Scientist: The target is a globin from Myxococcia, with this sequence: MNDPTPPESPYLRLGKEEGIRRLVELFYQYMSELPEAATIRNMHAEDISPMEDKLTVFLTGWMGGPERYRERFGRVIIPAAHEPYPIGSAERDQWLLCMRHALDAVEAEPDLIEMLMPAFTQMAEMCRTIDD

The starting binder is a nanobody (VHH): EVQLVESGGGLVQPGGSLTLSCAASGSIFSLNIMAWYRQAPGKKRELVAGIFSRDYKKYMDSVKGRFTISRDNAKNSVYLQMNSLRAEDTAVYYCTANAMTEERGYPALYWGQGTLVTVSS

A model of the two together, with the target as the first chain:
């Protein structure tokens, strides 16, 4: 009869790299527009485009798609790359708020959001540089 | 999926030492991050220490110099060596792993059941 189908990865469920790029564009749009995210937005360079590309490629691999980050950007330890910036719990929460809004805007299913948000939260916590 | 089993908690006097251990079992394809969180009564759960790779470890400020995180990839295990323990270290300590299983092609976050550490005279 039917073979068991493995669960679809978040990469596939979000529409592959093209869909993840749209998610990332919305994420940075919310970062620019939401007053609750002003602190983290002010830490970013005026030109967001390089960060959009880096995050898109990172999330593509992290969500079960092709892993091209090392090939394109080299070996980077994501939490270590944040050491120069003053990142506390407010900045972590603002990042997560923007990602939640972006997931809602692409109409991600609730079970997918429930799966992704805890993993995003742990990574964001590893990126904190300030105990508060 | 993945099970995390903590051990090594207990009652210890201030200034004492404990080693927490956590073993991950299941159909694990890879382990990305292993970490220890703690939760004291009435407080939020907080990251104590995390290990991204053998080259990158993160500690909360209050435990730096006293706690050491390490991992043994052959045993899929993470350890927290806790020295110079203080009363404020009293909490339930939780092991976590951001792990990819053979059934999943992407990482998910897993939690252990917790182990109690009590630092008291």

Where does it sit on the globin?

Colleague: All structures and binding outcomes here are computational predictions, not experimental measurements. Residues are numbered sequentially along each chain, without an antibody scheme.

The site is largely helical, with exposed methionines and prolines. Binder I33 in CDR1 lies against target Q122, M123 and M126. In CDR2, F52 and Y56 cover target I77 and P79. In CDR3, T96 hydrogen-bonds to target Q122, while Y106 reaches target S9, P10, M63 and M115.

Scientist: Taking the start as the running best, what happens with G50Y in CDR2 and R104S in CDR3?

Colleague: The pair is expected to reduce affinity sharply. Binder G50 only grazes target M126, as R104 does target M115. The variant has no reliable pose, so its contacts are unknown. A tyrosine ring may not fit where glycine sits, but the replacements cannot be judged separately.

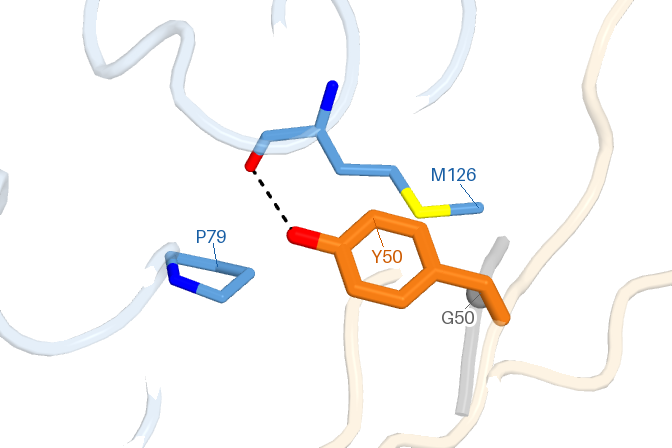
G50Y near target P79 and M126, with the old residue gray, the new one orange and target residues blue. Dashes in these pictures mark polar contacts in a single prediction; the text follows the consensus of the predictions, so the two can differ.

Scientist: What about I33S and A35Q, both in CDR1?

Colleague: The calculation strongly disfavors them. Binder I33 supplies a nonpolar surface for target Q122, M123 and M126, and A35 just brushes Q122. The new design cannot be placed with confidence. Serine probably covers the methionines poorly, and glutamine may crowd a space that accommodates alanine.

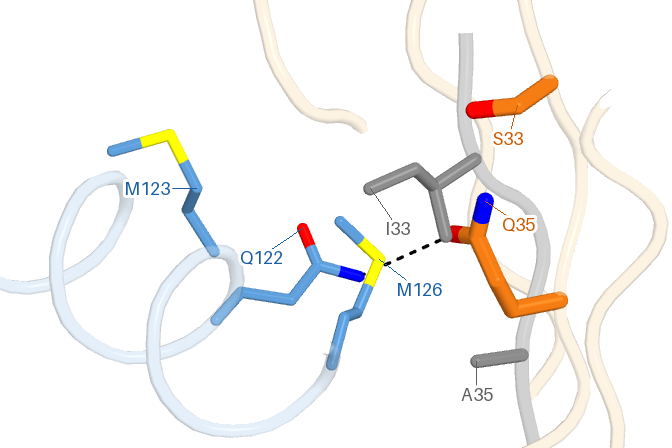
I33S and A35Q with target Q122, M123 and M126.

Scientist: And F52T in CDR2 with R104I?

Colleague: Predicted affinity is about unchanged, so the start remains the running best. The ring of binder F52 rests on target I77, P79 and M123, whereas threonine only skims P79 and M126. Binder position 104 trades a marginal contact with target M115 for another with P7. The contacts do not explain why losing the ring is tolerated.

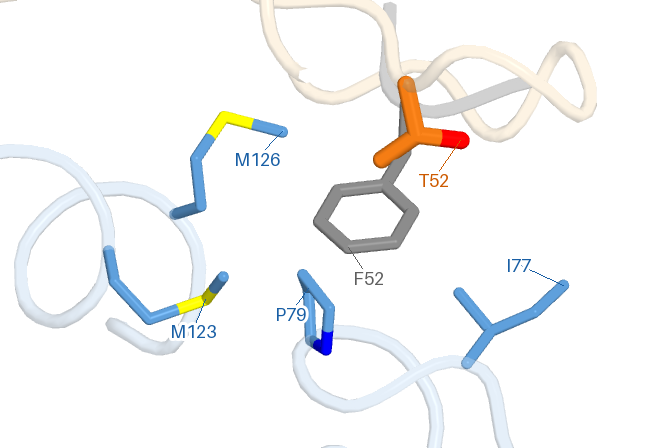
F52T with target I77, P79, M123 and M126.

Scientist: How do Y56R and R104Y fare?

Colleague: They make a poorer predicted binder. Binder Y56 covers target I77, P79 and A80 and hydrogen-bonds to E83. Arginine keeps A80 and forms a salt bridge with E83, but gives up I77 and P79. Binder Y104 settles against target P7. Among other shifts, binder K58 loses its hydrogen bond to the backbone of target R128 and sits near that residue's like charge. The salt bridge apparently cannot offset the losses.

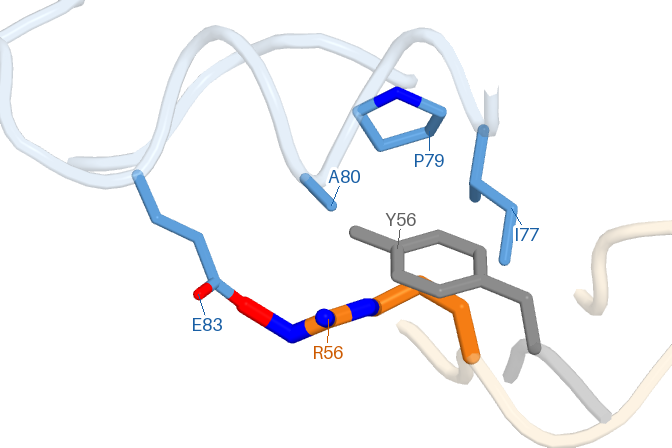
Y56R with target I77, P79, A80 and E83.

Scientist: What follows from R104I with L109K, in CDR3?

Colleague: Affinity is expected to fall steeply. Binder L109 lies against target P118 and Q122, and no dependable pose emerges after the replacements. Since R104I is tolerated alongside F52T, lysine is the likelier cause, perhaps because it brings a charge against the nonpolar proline ring.

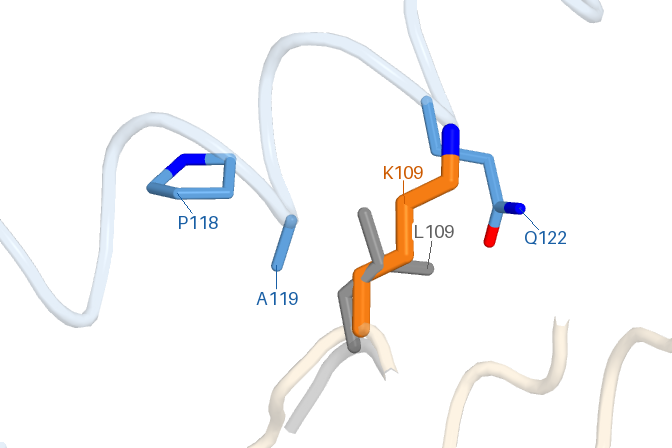
L109K laid onto the earlier design's pose, with target P118, A119 and Q122.

Scientist: Suppose the replacements are I33V and Y106V.

Colleague: That design is disfavored by the calculation. Its pose is uncertain, but both side chains shrink. Valine may reach less of target M123 and M126 from binder position 33, and at 106 it is unlikely to span S9, P10, M63 and M115 as tyrosine does.

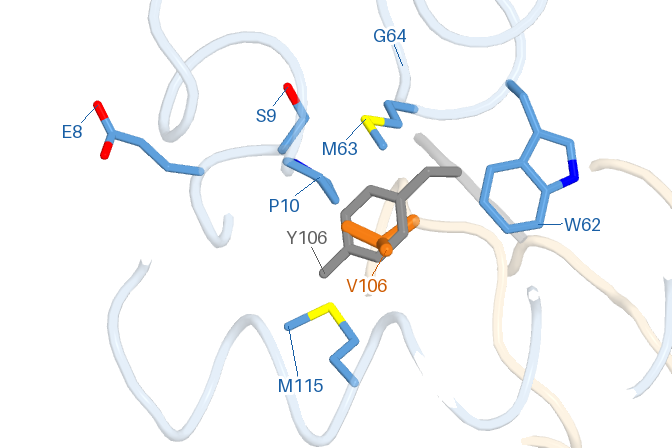
Y106V laid onto the earlier design's pose, with target residues including S9, P10, M63 and M115.

Scientist: What do N98M and Y106W do in CDR3?

Colleague: They are expected to enhance affinity, and both enter the running best. Binder N98 hardly reaches target W62, A119 and Q122, while the longer, nonpolar methionine fits against them. Binder W106 keeps target S9, P10 and M63, leaves M115 and adds P7 and E8. The binder's framework Y37 also gains a hydrogen bond to target Q122. Fuller surface coverage plausibly explains the gain, though neither replacement can take sole credit.

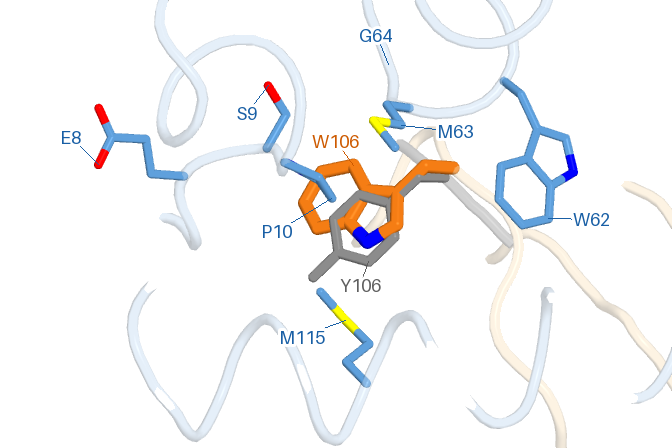
Y106W with target residues including E8, S9, P10, M63 and M115.

Scientist: On that background, how about R54D in CDR2 and A108E in CDR3?

Colleague: This is a better predicted binder and becomes the running best. Binder position 54 has no persistent target contact before or after. A108 has none either, but glutamate reaches target M115, presumably through its methylene groups. Either that contact or the binder's more negative charge could contribute.

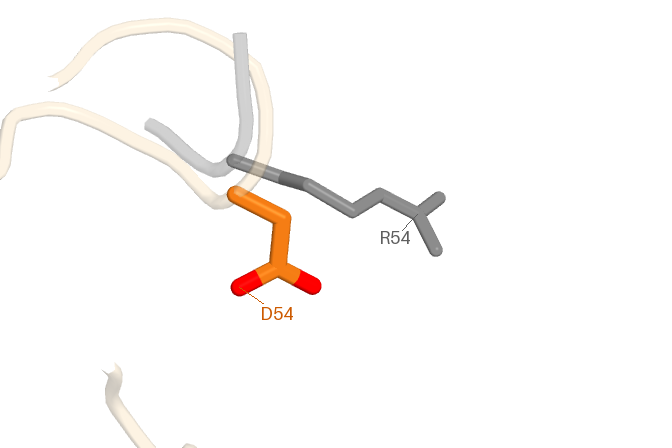
R54D, with no target residue close enough to be drawn.

Scientist: What is the effect of I33T with T96H?

Colleague: A large reduction in affinity is predicted. Threonine at binder position 33 retains target M126 but loses Q122 and M123. Binder H96 preserves the hydrogen bond to target Q122 and also leans against it, while binder E108 loses target M115. The result fits a need for nonpolar bulk at 33, although histidine may also disturb the fit.

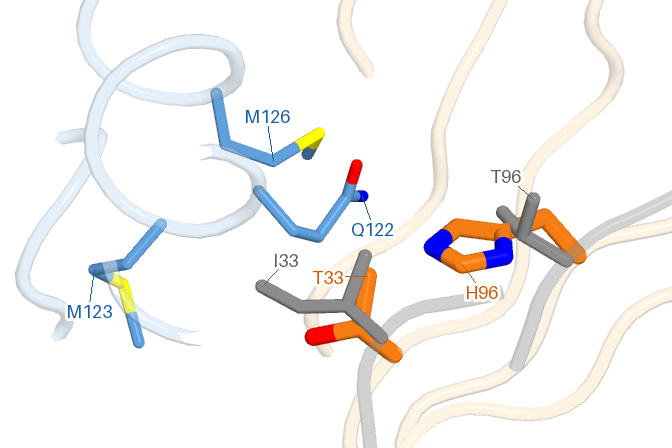
I33T and T96H with target Q122, M123 and M126.

Scientist: And S53N in CDR2 with G105Q in CDR3?

Colleague: The calculation favors them, so both are carried forward. Binder S53 has no lasting target contact, and asparagine only brushes target I77. Binder position 105 grazes target G64 with either residue. Such faint contacts leave the gain unexplained.

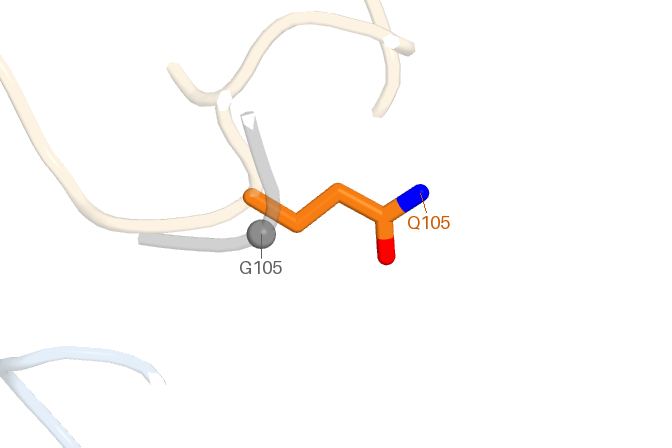
G105Q, with no target residue near enough to be drawn.

Scientist: How does E103N in CDR3 with W106Y compare?

Colleague: It is a poorer predicted binder than the running best. Binder E103 rests against target P7, whereas asparagine merely skims P6. Tyrosine at binder position 106 recovers target M115 but releases P7 and E8. Both replacements withdraw from P7, suggesting that coverage of the target's N-terminal loop matters.

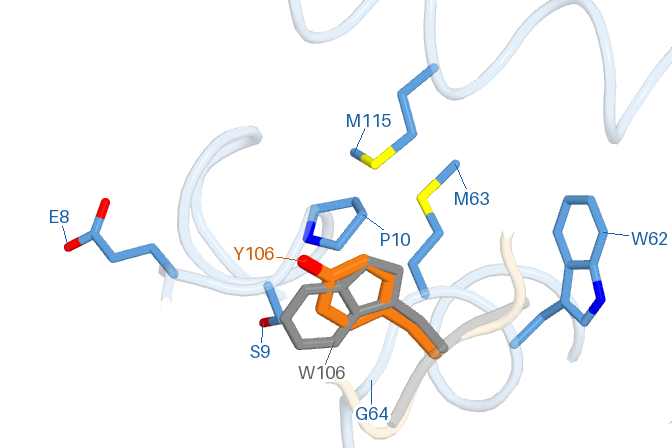
W106Y with target residues including E8, S9, P10, M63 and M115.

Scientist: What if W106Y comes with E108A?

Colleague: That pairing is expected to reduce affinity greatly. Tyrosine again exchanges target P7 and E8 for M115, and binder position 108 loses its own contact with M115. The drop exceeds that of the previous design, which suggests that, alongside Y106, E108A costs more than E103N.

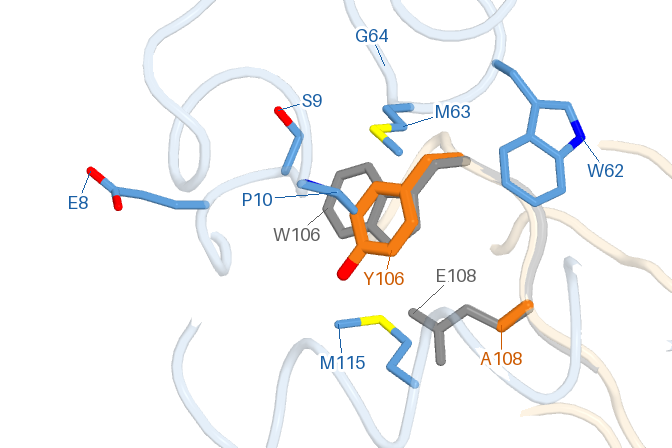
W106Y and E108A with target residues including E8, P10, M63 and M115.

Scientist: Consider G50K with A97G in CDR3.

Colleague: The design is heavily disfavored. In the running best, binder G50 scarcely meets target M126 and A97 has no stable target contact. The variant yields no trustworthy pose. Both tyrosine and lysine at 50 accompany large predicted losses, so space there may be tight, though glycine at 97 could also loosen CDR3.

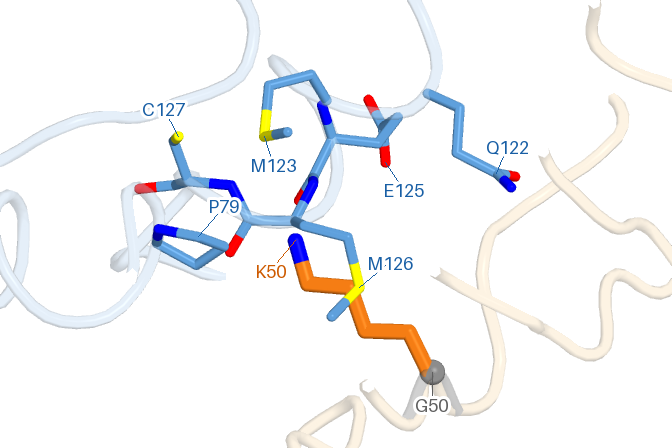
G50K laid onto the earlier design's pose, with target residues including P79, M123 and M126.

Scientist: What comes of Y56I and K58D in CDR2?

Colleague: The result is a much poorer predicted binder. Binder Y56 lies across target I77, P79, A80 and E83, hydrogen-bonding to the last. Binder K58 runs along target M126 and hydrogen-bonds to the R128 backbone. The new pose is unresolved, but neither isoleucine nor charged aspartate has a side-chain donor to sustain those bonds.

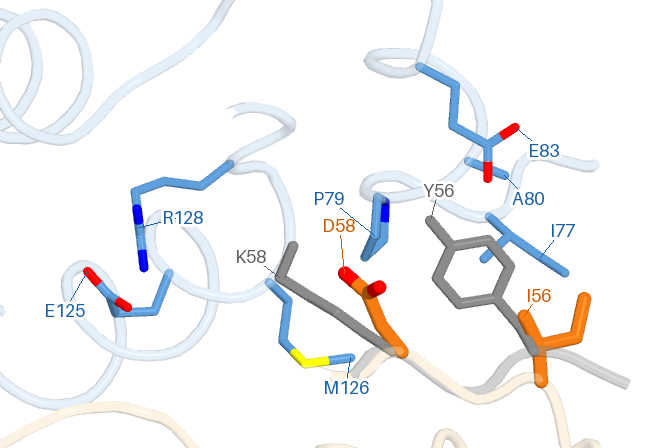
Y56I and K58D with target residues including I77, P79, E83, M126 and R128.

Scientist: And Y56K together with E108I?

Colleague: They are expected to reduce affinity. Lysine at binder position 56 only grazes target P79 and E83, losing tyrosine's broad contact and hydrogen bond. Binder I108 still meets target M115, while binder I33 loses target M123. As with arginine, a positive charge near E83 seems a poor substitute for the ring.

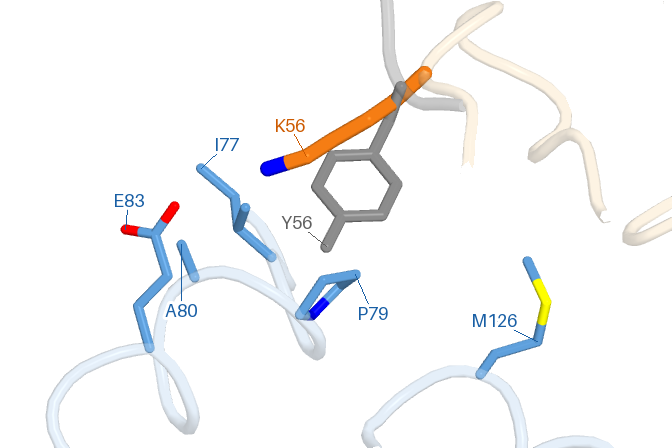
Y56K with target I77, P79, A80, E83 and M126.

Scientist: How do Q105L and L109Y turn out?

Colleague: The calculation disfavors them by a wide margin. Binder position 105 still just brushes target G64. Binder Y109 keeps leucine's contacts with target P118 and Q122 and adds a hydrogen bond to Q122. The contacts do not account for the loss, and they show why an added hydrogen bond is not enough to judge a design.

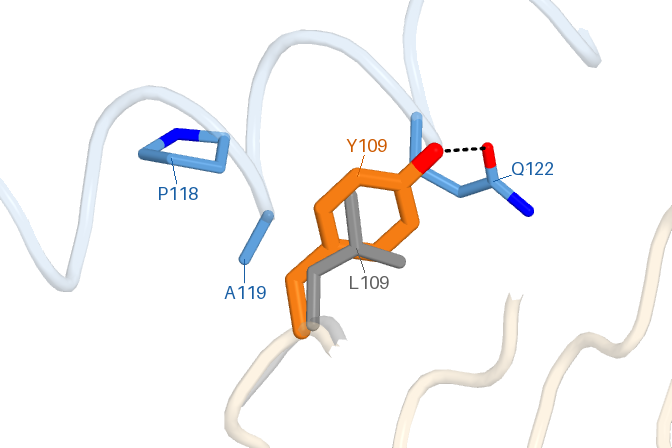
L109Y with target P118, A119 and Q122.

Scientist: Which design is best overall?

Colleague: The one carrying S53N, R54D, N98M, G105Q, Y106W and A108E. It is a far better predicted binder than the start, with a confidently modelled interface.

Its sequence is: EVQLVESGGGLVQPGGSLTLSCAASGSIFSLNIMAWYRQAPGKKRELVAGIFNDDYKKYMDSVKGRFTISRDNAKNSVYLQMNSLRAEDTAVYYCTAMAMTEERQWPELYWGQGTLVTVSS

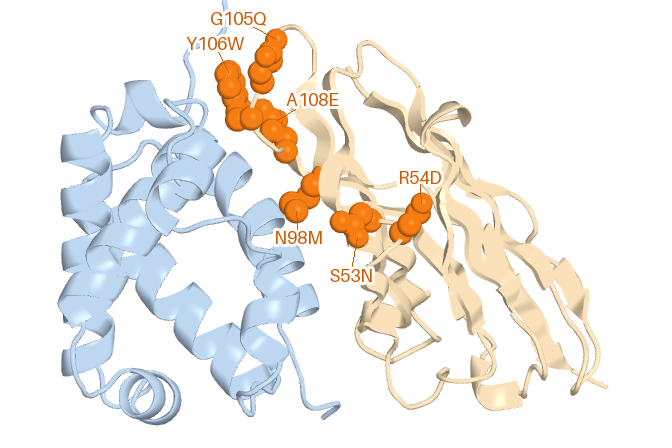
The final complex, with the target pale blue, the binder pale orange and side chains that differ from the start as orange spheres.

Scientist: So what does this target want from a binder?

Colleague: The predictions favor broad nonpolar coverage with well-placed hydrogen bonds, although paired replacements make each positional preference an inference. At the center, they favor binder I33 against target M123 and M126, M98 against target W62 and A119, and L109 against target P118. Binder Y37 and T96 provide hydroxyl partners for target Q122.

Around that center, they favor aromatics: binder Y56 covers target I77, P79 and A80 while bonding to E83, and binder W106 spans the target's P7 to P10 stretch and M63. They also favor keeping binder K58 by the target R128 backbone, E103 by target P7 and E108 by target M115. Binder N53, D54 and Q105 accompany gains without a clear contact explanation, and positions 52 and 104 appear to tolerate some change.

The predictions argue against large side chains at binder position 50, smaller or more polar ones at 33, smaller ones at 106, lysine or tyrosine at 109, and giving up the ring at 56, even for a salt bridge.